Researcher: The target is a winged helix-turn-helix domain-containing protein from Acinetobacter.

Target sequence: MDHSHIAAFQRFIAVIKAVANLPVATVKEVRNSAIPNLSCRQVQIYLKNLVETGYLRAVGNGSSEYRYYLTEQSKQLFNVTGEQS

Starting nanobody: QWQLVESGGGLVQAGGSLRLSCTASGFTFSNYFMGWYRQTAGNEREWVAAITTGGSTYYADSVKGRFTISRDNAKNTVYLQMNSLKPEDTAVYYCAAKDASFFSYDESDYYWGQGTPVTVSS

Modelled complex:
Amino acid sequence: MDHSHIAAFQRFIAVIKAVANLPVATVKEVRNSAIPNLSCRQVQIYLKNLVETGYLRAVGNGSSEYRYYLTEQSKQLFNVTGEQS
Amino acid sequence: QWQLVESGGGLVQAGGSLRLSCTASGFTFSNYFMGWYRQTAGNEREWVAAITTGGSTYYADSVKGRFTISRDNAKNTVYLQMNSLKPEDTAVYYCAAKDASFFSYDESDYYWGQGTPVTVSS
């Protein structure tokens, strides 16, 4: 049975949660907090995908470490006390 | 009115040490994550170190093992002890404060000090 989609989903959730809870969310700190068994390059792929799909925002220009922040889209996704209708 | 005032910058030889201080007023200091950033001319600010309300510390790779961030909530002050300084550490150092109870979308939402210059000569 191929559970690769579930594993990827779990990793994306862990990454978003790490960005929410870290004082500064760099690739290294997100890796160490969320998925320490993957390389920083692998974690960068998750972060890039989340930025491209609007769940995260990256600050930086390549001359220093990028820092990642939640977007409103991410906050709304995890607001389980939201509206009933 | 909130205020962050950095001090302790100056000129130092490579291999030397400096201790930066940042004193806060006008907000409940113990509710804020504190951080140090640095900037050279023509470049964006880069993150250096951070400390949570609970005292957990975080460091950029370029300074890990050489710099230590600490805080004293009774004095509303965050410190950066900088050891084994290198010419590459030359920059203006900024103190920053982030309310721990709010998500920020970027660093423009932080409180920022005016900066203290550090020069490391070879």
């Amino acid at each position: 049975m191929d559970h690769s989609h579930i594993a990827a989903f779990q990793r994306f959730i862990a990454v978003i949660k790490a960005v929410a809870n870290l004082p500064v969310a760099t690739v290294k700190e997100v890796r160490n907090s969320a998925i320490p068994n993957l390389s920083c390059r692998q974690v960068q792929i998750y972060l890039k995908n989340l930025v491209e799909t609007g769940y995260l925002r990256a600050v930086g220009n390549g001359s220093s470490e990028y820092r990642y922040y939640l977007t409103e889209q991410s906050k709304q996704l995890f607001n389980v006390t939201g509206e009933q209708s | 009115q909130w205020q962050l005032v950095e001090s302790g910058g100056g000129l130092v030889q490579a291999g030397g040490s400096l201790r930066l201080s940042c004193t806060a007023s006008g907000f409940t200091f113990s509710n804020y994550f504190m951080g140090w950033y640095r900037q050279t001319a023509g470049n964006e600010r880069e993150w250096v170190a951070a400390i949570t309300t609970g005292g957990s510390t975080y460091y950029a790779d370029s300074v890990k093992g050489r710099f230590t961030i600490s805080r004293d909530n009774a004095k509303n002050t965050v410190y950066l002890q900088m050891n084994s300084l290198k010419p590459e550490d030359t920059a203006v150092y900024y103190c920053a404060a982030k309310d721990a109870s709010f998500f920020s979308y970027d660093e423009s939402d932080y409180y920022w000090g005016q900066g203290t210059p550090v020069t490391v000569s070879s």

Modeller: Every structure and binding outcome here comes from computation, not experiment.

Researcher: Numbering sequentially along each chain, the first variant swaps binder Tyr58 to Leu in CDR2 and Tyr105 to Asp in CDR3. Tyr58 touches target Leu22, Pro23 and Glu29; Tyr105 lies against target Leu70, Thr71 and Lys75 and hydrogen-bonds to Glu72. Is it predicted to lose affinity?

Modeller: Yes, predicted affinity is lost, and no reliable pose emerges. The smaller side chains may cover those patches poorly.

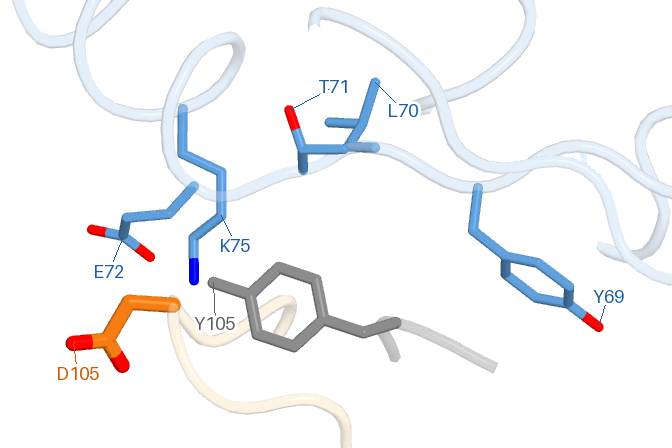
Binder Tyr105 to Asp, overlaid on the parent's pose near target Leu70, Glu72 and Lys75, with the old side chain gray, the new orange and target residues blue. The close-ups each come from a single predicted structure, whose polar contacts are dashed; the text follows the consensus of the predictions, so the two can differ.

Researcher: Next come Tyr58 to Arg and Glu107 to Tyr. In CDR3, Glu107 forms a salt bridge with target Arg67 and a hydrogen bond with target Tyr69. Is this variant expected to bind worse?

Modeller: Yes, worse, with an uncertain pose. Removing the charge that complements target Arg67 may contribute.

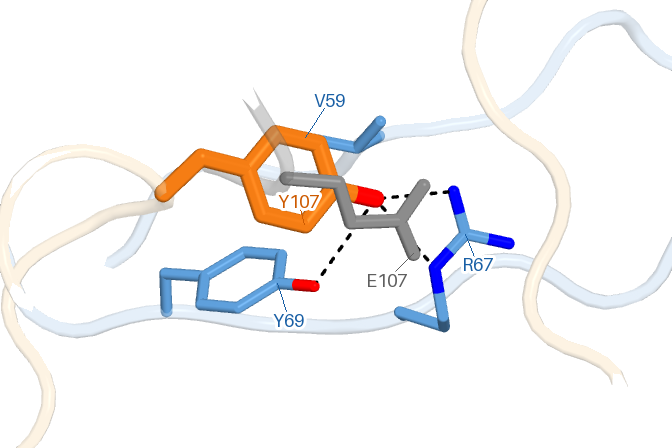
Binder Glu107 to Tyr, beside target Val59, Arg67 and Tyr69.

Researcher: Do Tyr58 to Phe and Tyr110 to Ala compromise predicted recognition? Tyr110, in CDR3, hydrogen-bonds to target Tyr69.

Modeller: Yes, it is compromised, and the binder cannot be placed reliably. Both swaps remove a hydroxyl, and alanine also lacks the ring; either swap could be responsible.

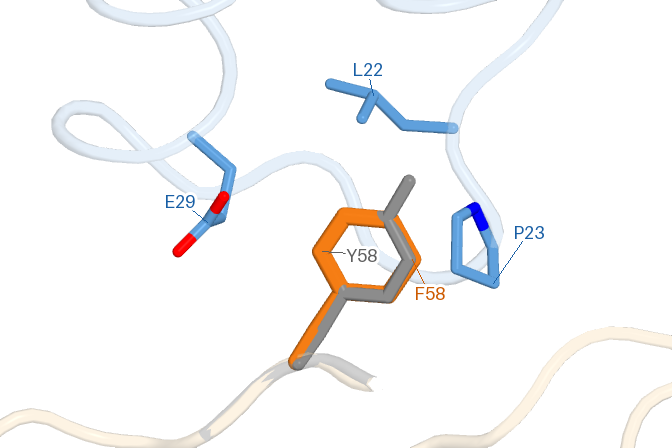
Binder Tyr58 to Phe, overlaid on the parent's pose near target Leu22, Pro23 and Glu29.

Researcher: Binder Asp106 forms a salt bridge with target Arg57. Does the variant with Asp106 to Met and Glu107 to Leu lose predicted affinity?

Modeller: Yes, it does, leaving no dependable pose. Neither replacement can pair with an arginine's charge, though the two losses need not matter equally.

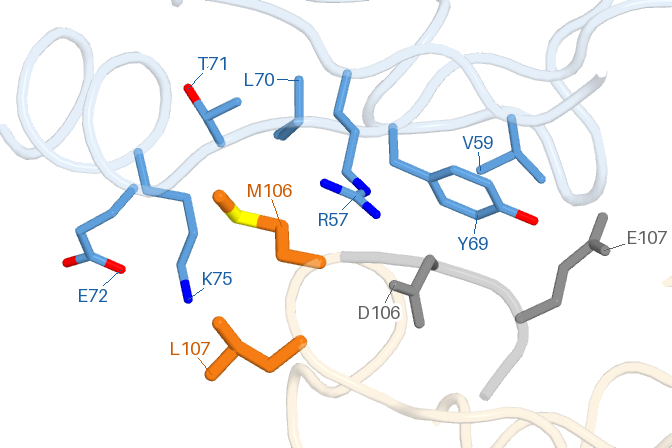
Binder Asp106 to Met and Glu107 to Leu, overlaid on the parent's pose near target Arg57 and Tyr69.

Researcher: In CDR3, Phe103 touches target Ala20, Leu70 and Lys75. With Phe103 to Met and Asp106 to Tyr, is binding expected to be worse?

Modeller: No, far better, and this becomes the parent. Met103 meets target Ala20, Leu70 and Gln84, while Tyr106 rests against target Arg57. Binder Tyr37 now touches target Arg67, and binder Tyr105's backbone hydrogen-bonds to target Arg57. A flexible chain at 103 and a ring against arginine may seat the loop better, but neither swap is isolated.

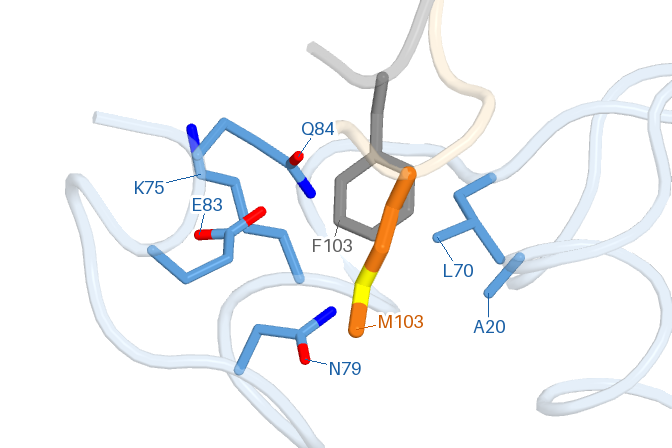
Binder Phe103 to Met, among target Ala20, Leu70, Lys75 and Gln84.

Researcher: Binder Phe102 touches target Gln84 in this parent. Do Phe102 to Tyr and Tyr106 to Phe compromise predicted recognition?

Modeller: Yes, severely. Tyr102 makes no stable contact, while Phe106 still meets target Arg57. These contacts do not explain so large a drop.

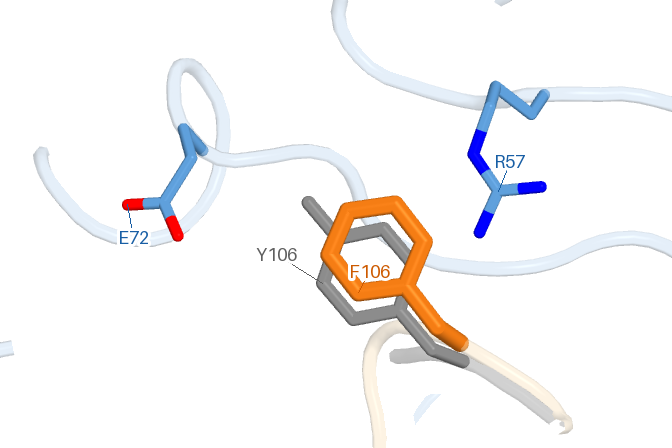
Binder Tyr106 to Phe, beside target Arg57 and Glu72.

Researcher: In CDR2, Tyr59 only grazes target Lys28 and Glu65. Does the variant with Tyr59 to Ile and Phe102 to Gln lose predicted affinity?

Modeller: No, it gains predicted affinity and becomes the parent. Ile59 has no lasting contact, and Gln102 just brushes target Ala20. However, binder Ser104 now contacts that alanine, and binder Tyr106 hydrogen-bonds to target Glu72, so the benefit may be indirect.

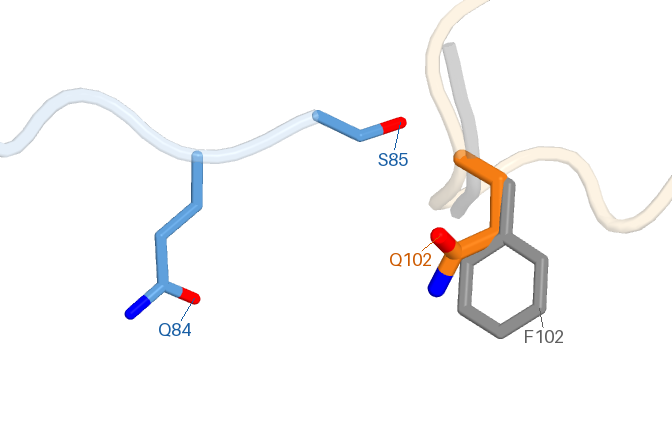
Binder Phe102 to Gln, near target Gln84 and Ser85.

Researcher: Thr52 in CDR2 touches target Pro23, and binder Met103 now meets target Ala20, Leu70 and Phe78. With Thr52 to Ala and Met103 to Arg, is binding expected to be worse?

Modeller: No, better, and both swaps carry forward. Ala52 hardly reaches target Pro23. Arg103 keeps methionine's contacts, touches target Ser85, forms a salt bridge with target Glu83 and hydrogen-bonds to target Gln84's backbone. Its long stem and charged tip plausibly suit this mixed surface, though Ala52 may contribute.

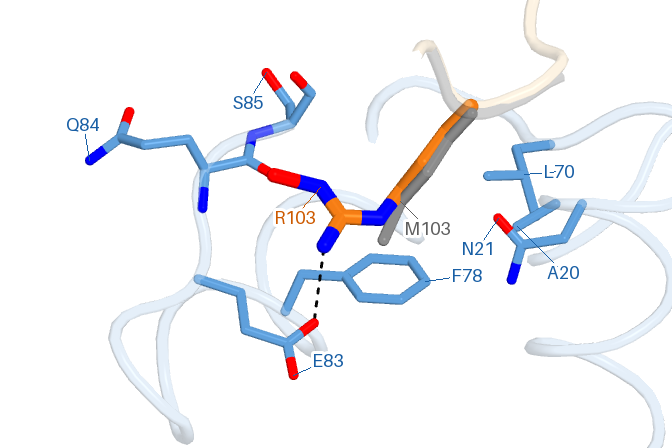
Binder Met103 to Arg, among target Ala20, Leu70, Phe78, Glu83 and Gln84.

Researcher: Binder Tyr58 now lies against target Pro23, Val24 and Glu29. Do Tyr58 to Glu and Arg103 to Asn compromise predicted recognition?

Modeller: Yes, greatly. Glu58 keeps those neighbours and hydrogen-bonds to target Val24's backbone, but brings negative charge near target Glu29. Asn103 retains only target Leu70. Repulsion and shorter reach could both hurt.

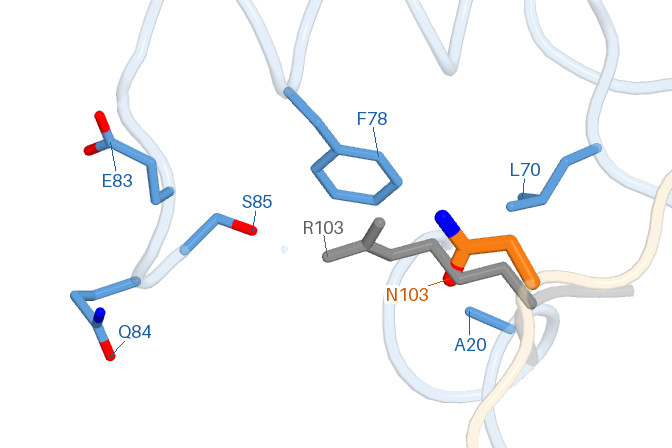
Binder Arg103 to Asn, with target Leu70, Phe78 and Glu83.

Researcher: In CDR3, Lys98 hydrogen-bonds to target Leu22's backbone. Does the variant with Lys98 to Leu and Arg103 to Gln lose predicted affinity?

Modeller: Yes, a great deal, and its placement is uncertain. Leucine's side chain cannot donate that bond, and glutamine cannot form the salt bridge; both may matter.

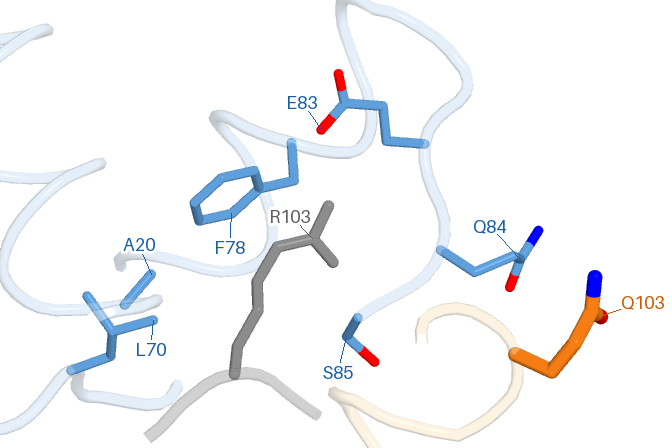
Binder Arg103 to Gln, overlaid on the parent's pose near target Leu70, Phe78 and Glu83.

Researcher: Binder Ile59 skims target Lys28, and binder Glu107 still engages target Arg67 and Tyr69. With Ile59 to Gln and Glu107 to Trp, is binding expected to be worse?

Modeller: Yes, far worse, without a trustworthy pose. Replacing the paired acid with a bulky neutral ring seems the likelier cause.

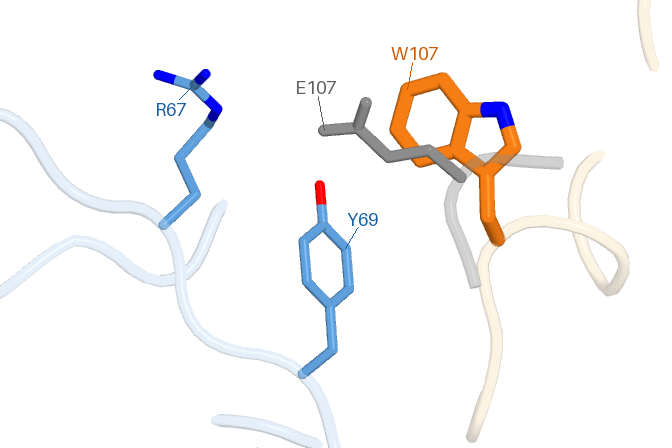
Binder Glu107 to Trp, beside target Arg67 and Tyr69.

Researcher: Binder Gln102 lightly contacts target Ala20 and Ser85. Do Gln102 to Leu and Arg103 to Phe compromise predicted recognition?

Modeller: Yes, it is compromised. Leu102 grazes target Ser85. Phe103 touches target Ala20, Leu70, Phe78 and Glu83 without arginine's polar bonds, and binder Ser104 loses its hydrogen bonds to target Ala20. Nonpolar contact seems only a partial substitute.

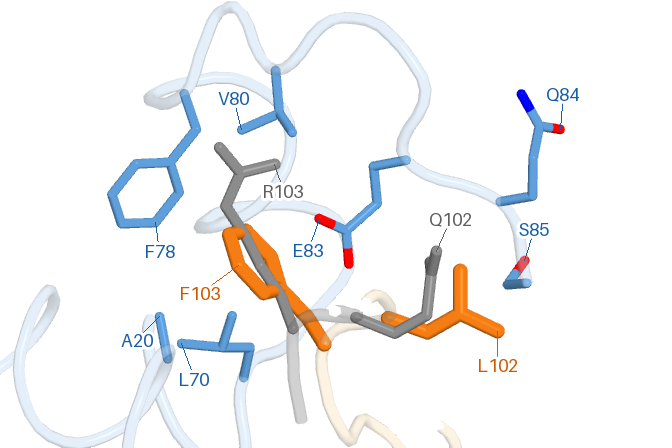
Binder Gln102 to Leu and Arg103 to Phe, near target Ala20, Phe78, Glu83 and Ser85.

Researcher: Binder Tyr105 covers target Leu70, Thr71 and Lys75, while binder Tyr106 engages target Arg57 and Glu72. Does the variant with Tyr105 to Leu and Tyr106 to Phe lose predicted affinity?

Modeller: Yes, heavily. Leu105 keeps only its backbone bond to target Arg57. Phe106 still touches that arginine but cannot bond to target Glu72, and binder Ser104 loses its backbone bond to target Leu70. Both the ring at 105 and the hydroxyl at 106 may help anchor the loop.

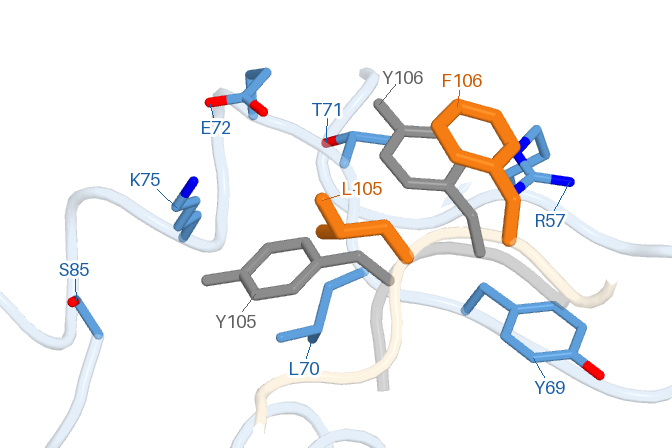
Binder Tyr105 to Leu and Tyr106 to Phe, with target Arg57, Leu70, Glu72 and Lys75.

Researcher: In CDR1, Phe33 rests on target Leu22 and Pro23. With Phe33 to Tyr and Tyr105 to Ser, is binding expected to be worse?

Modeller: Yes, far worse. Tyr33 keeps target Pro23 and hydrogen-bonds to target Asn21's backbone. Ser105 bonds to target Lys75 and target Leu70's backbone, but binder Ser104 loses its bonds to target Ala20. The new hydrogen bonds apparently cannot replace a broad ring.

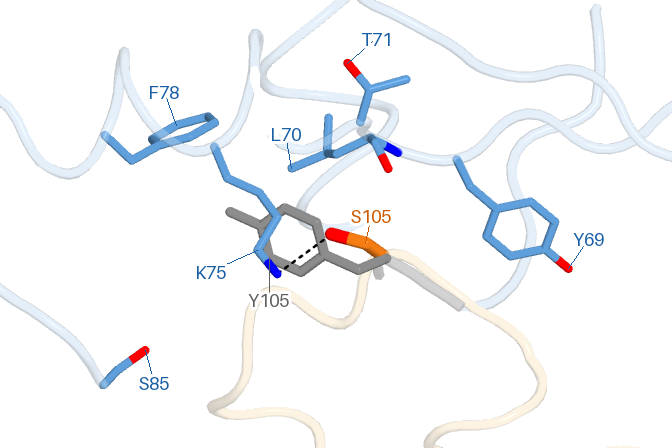
Binder Tyr105 to Ser, beside target Leu70, Thr71 and Lys75.

Researcher: Do Ile59 to Tyr, restoring the starting residue at the interface's edge, and Tyr105 to Val compromise predicted recognition?

Modeller: Yes, severely. Tyr59 only brushes target Lys28 and Glu65, Val105 scarcely reaches target Tyr69, and binder Arg103 loses target Leu70. Valine is probably too short to fill tyrosine's place.

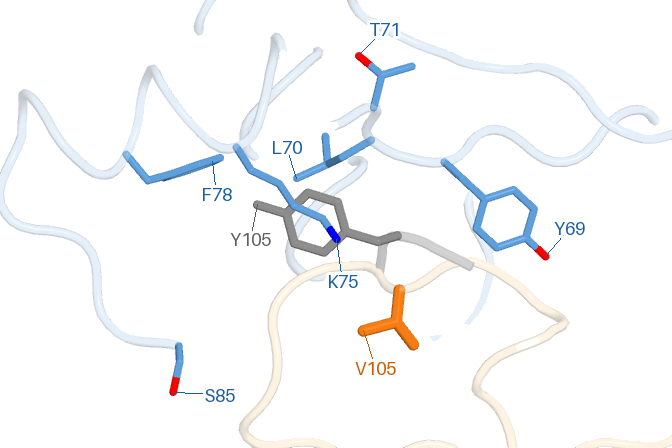
Binder Tyr105 to Val, near target Tyr69, Leu70 and Lys75.

Researcher: Binder Ser104 hydrogen-bonds to the backbones of target Ala20 and Leu70 and touches target Tyr69. Does the variant with Ser104 to Thr and Tyr105 to Asp lose predicted affinity?

Modeller: Yes, a great deal. Thr104 merely grazes target Tyr69. Asp105 keeps its backbone bond and pairs with target Lys75, but sits near the negative target Glu72. Crowding by threonine's methyl, repulsion and the missing ring could all contribute.

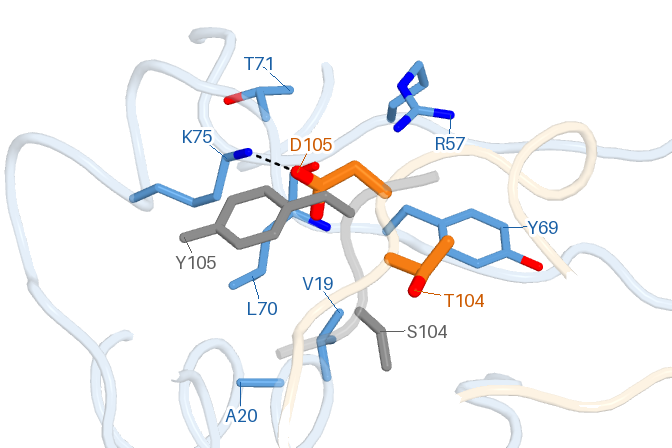
Binder Ser104 to Thr and Tyr105 to Asp, with target Ala20, Tyr69, Leu70 and Lys75.

Researcher: Lys98 to Phe and Glu107 to Met replace the partners of target Leu22, Arg67 and Tyr69. Is this variant expected to bind worse?

Modeller: Yes, far worse, with no settled pose. Hydrophobic side chains probably cannot stand in for those polar links.

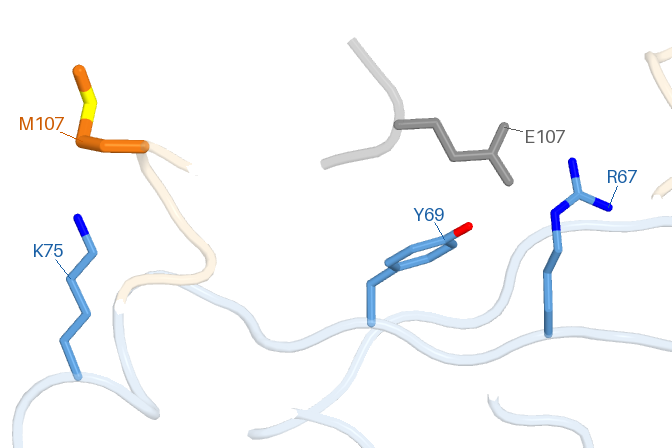
Binder Glu107 to Met, overlaid on the parent's pose near target Arg67 and Tyr69.

Researcher: Do Tyr58 to Ser and Glu107 to Val, at the contacts with target Pro23 and Arg67 respectively, compromise predicted recognition?

Modeller: Yes, greatly, and the pose is unreliable. Losing a ring and a salt bridge may loosen separate parts of the interface at once.

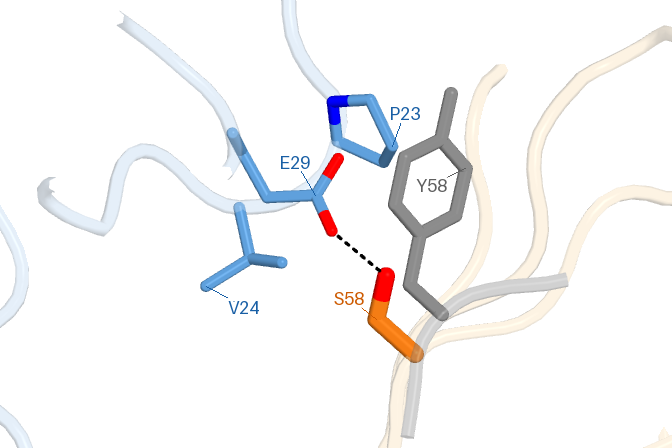
Binder Tyr58 to Ser, beside target Pro23, Val24 and Glu29.

Researcher: Which design ranks best overall?

Modeller: The one carrying Thr52 to Ala, Tyr59 to Ile, Phe102 to Gln, Phe103 to Arg and Asp106 to Tyr, which is predicted to bind far better than the start.

Its sequence: QWQLVESGGGLVQAGGSLRLSCTASGFTFSNYFMGWYRQTAGNEREWVAAIATGGSTYIADSVKGRFTISRDNAKNTVYLQMNSLKPEDTAVYYCAAKDASQRSYYESDYYWGQGTPVTVSS

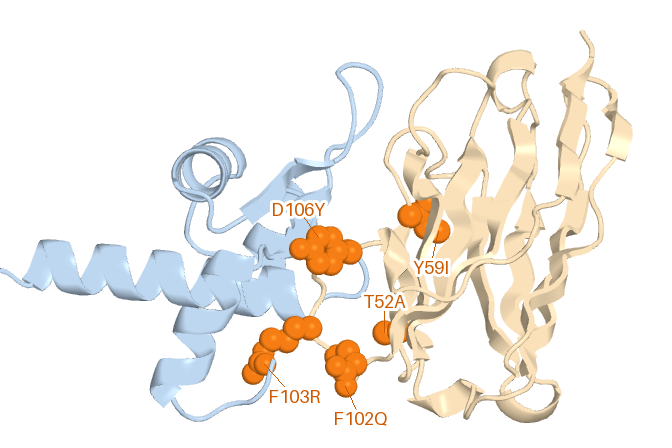
The whole final complex, with the target pale blue, the binder pale orange and side chains that differ from the start as orange spheres.

Researcher: What does this target want from a binder?

Modeller: The predictions favor an interface centred on CDR3. Binder position 103 suits a long, positive side chain that crosses target Leu70 and Phe78 to reach Glu83, and 104 suits a small serine close to the target's backbone. Tyrosine is favored at 105, over target Leu70, Thr71 and Lys75, and at 106, between target Arg57 and Glu72. Glutamate at 107 complements target Arg67 and Tyr69. Around this core, binder Phe33, Tyr58, Lys98 and framework Trp47 meet the target loop from Leu22 to Thr26, and binder Tyr110 bonds to target Tyr69.

The predictions argue against shrinking 105, neutralizing 107, giving up arginine's reach and charge at 103, or placing an acid beside target Glu29. Because the swaps come in pairs, each single-position preference remains an inference.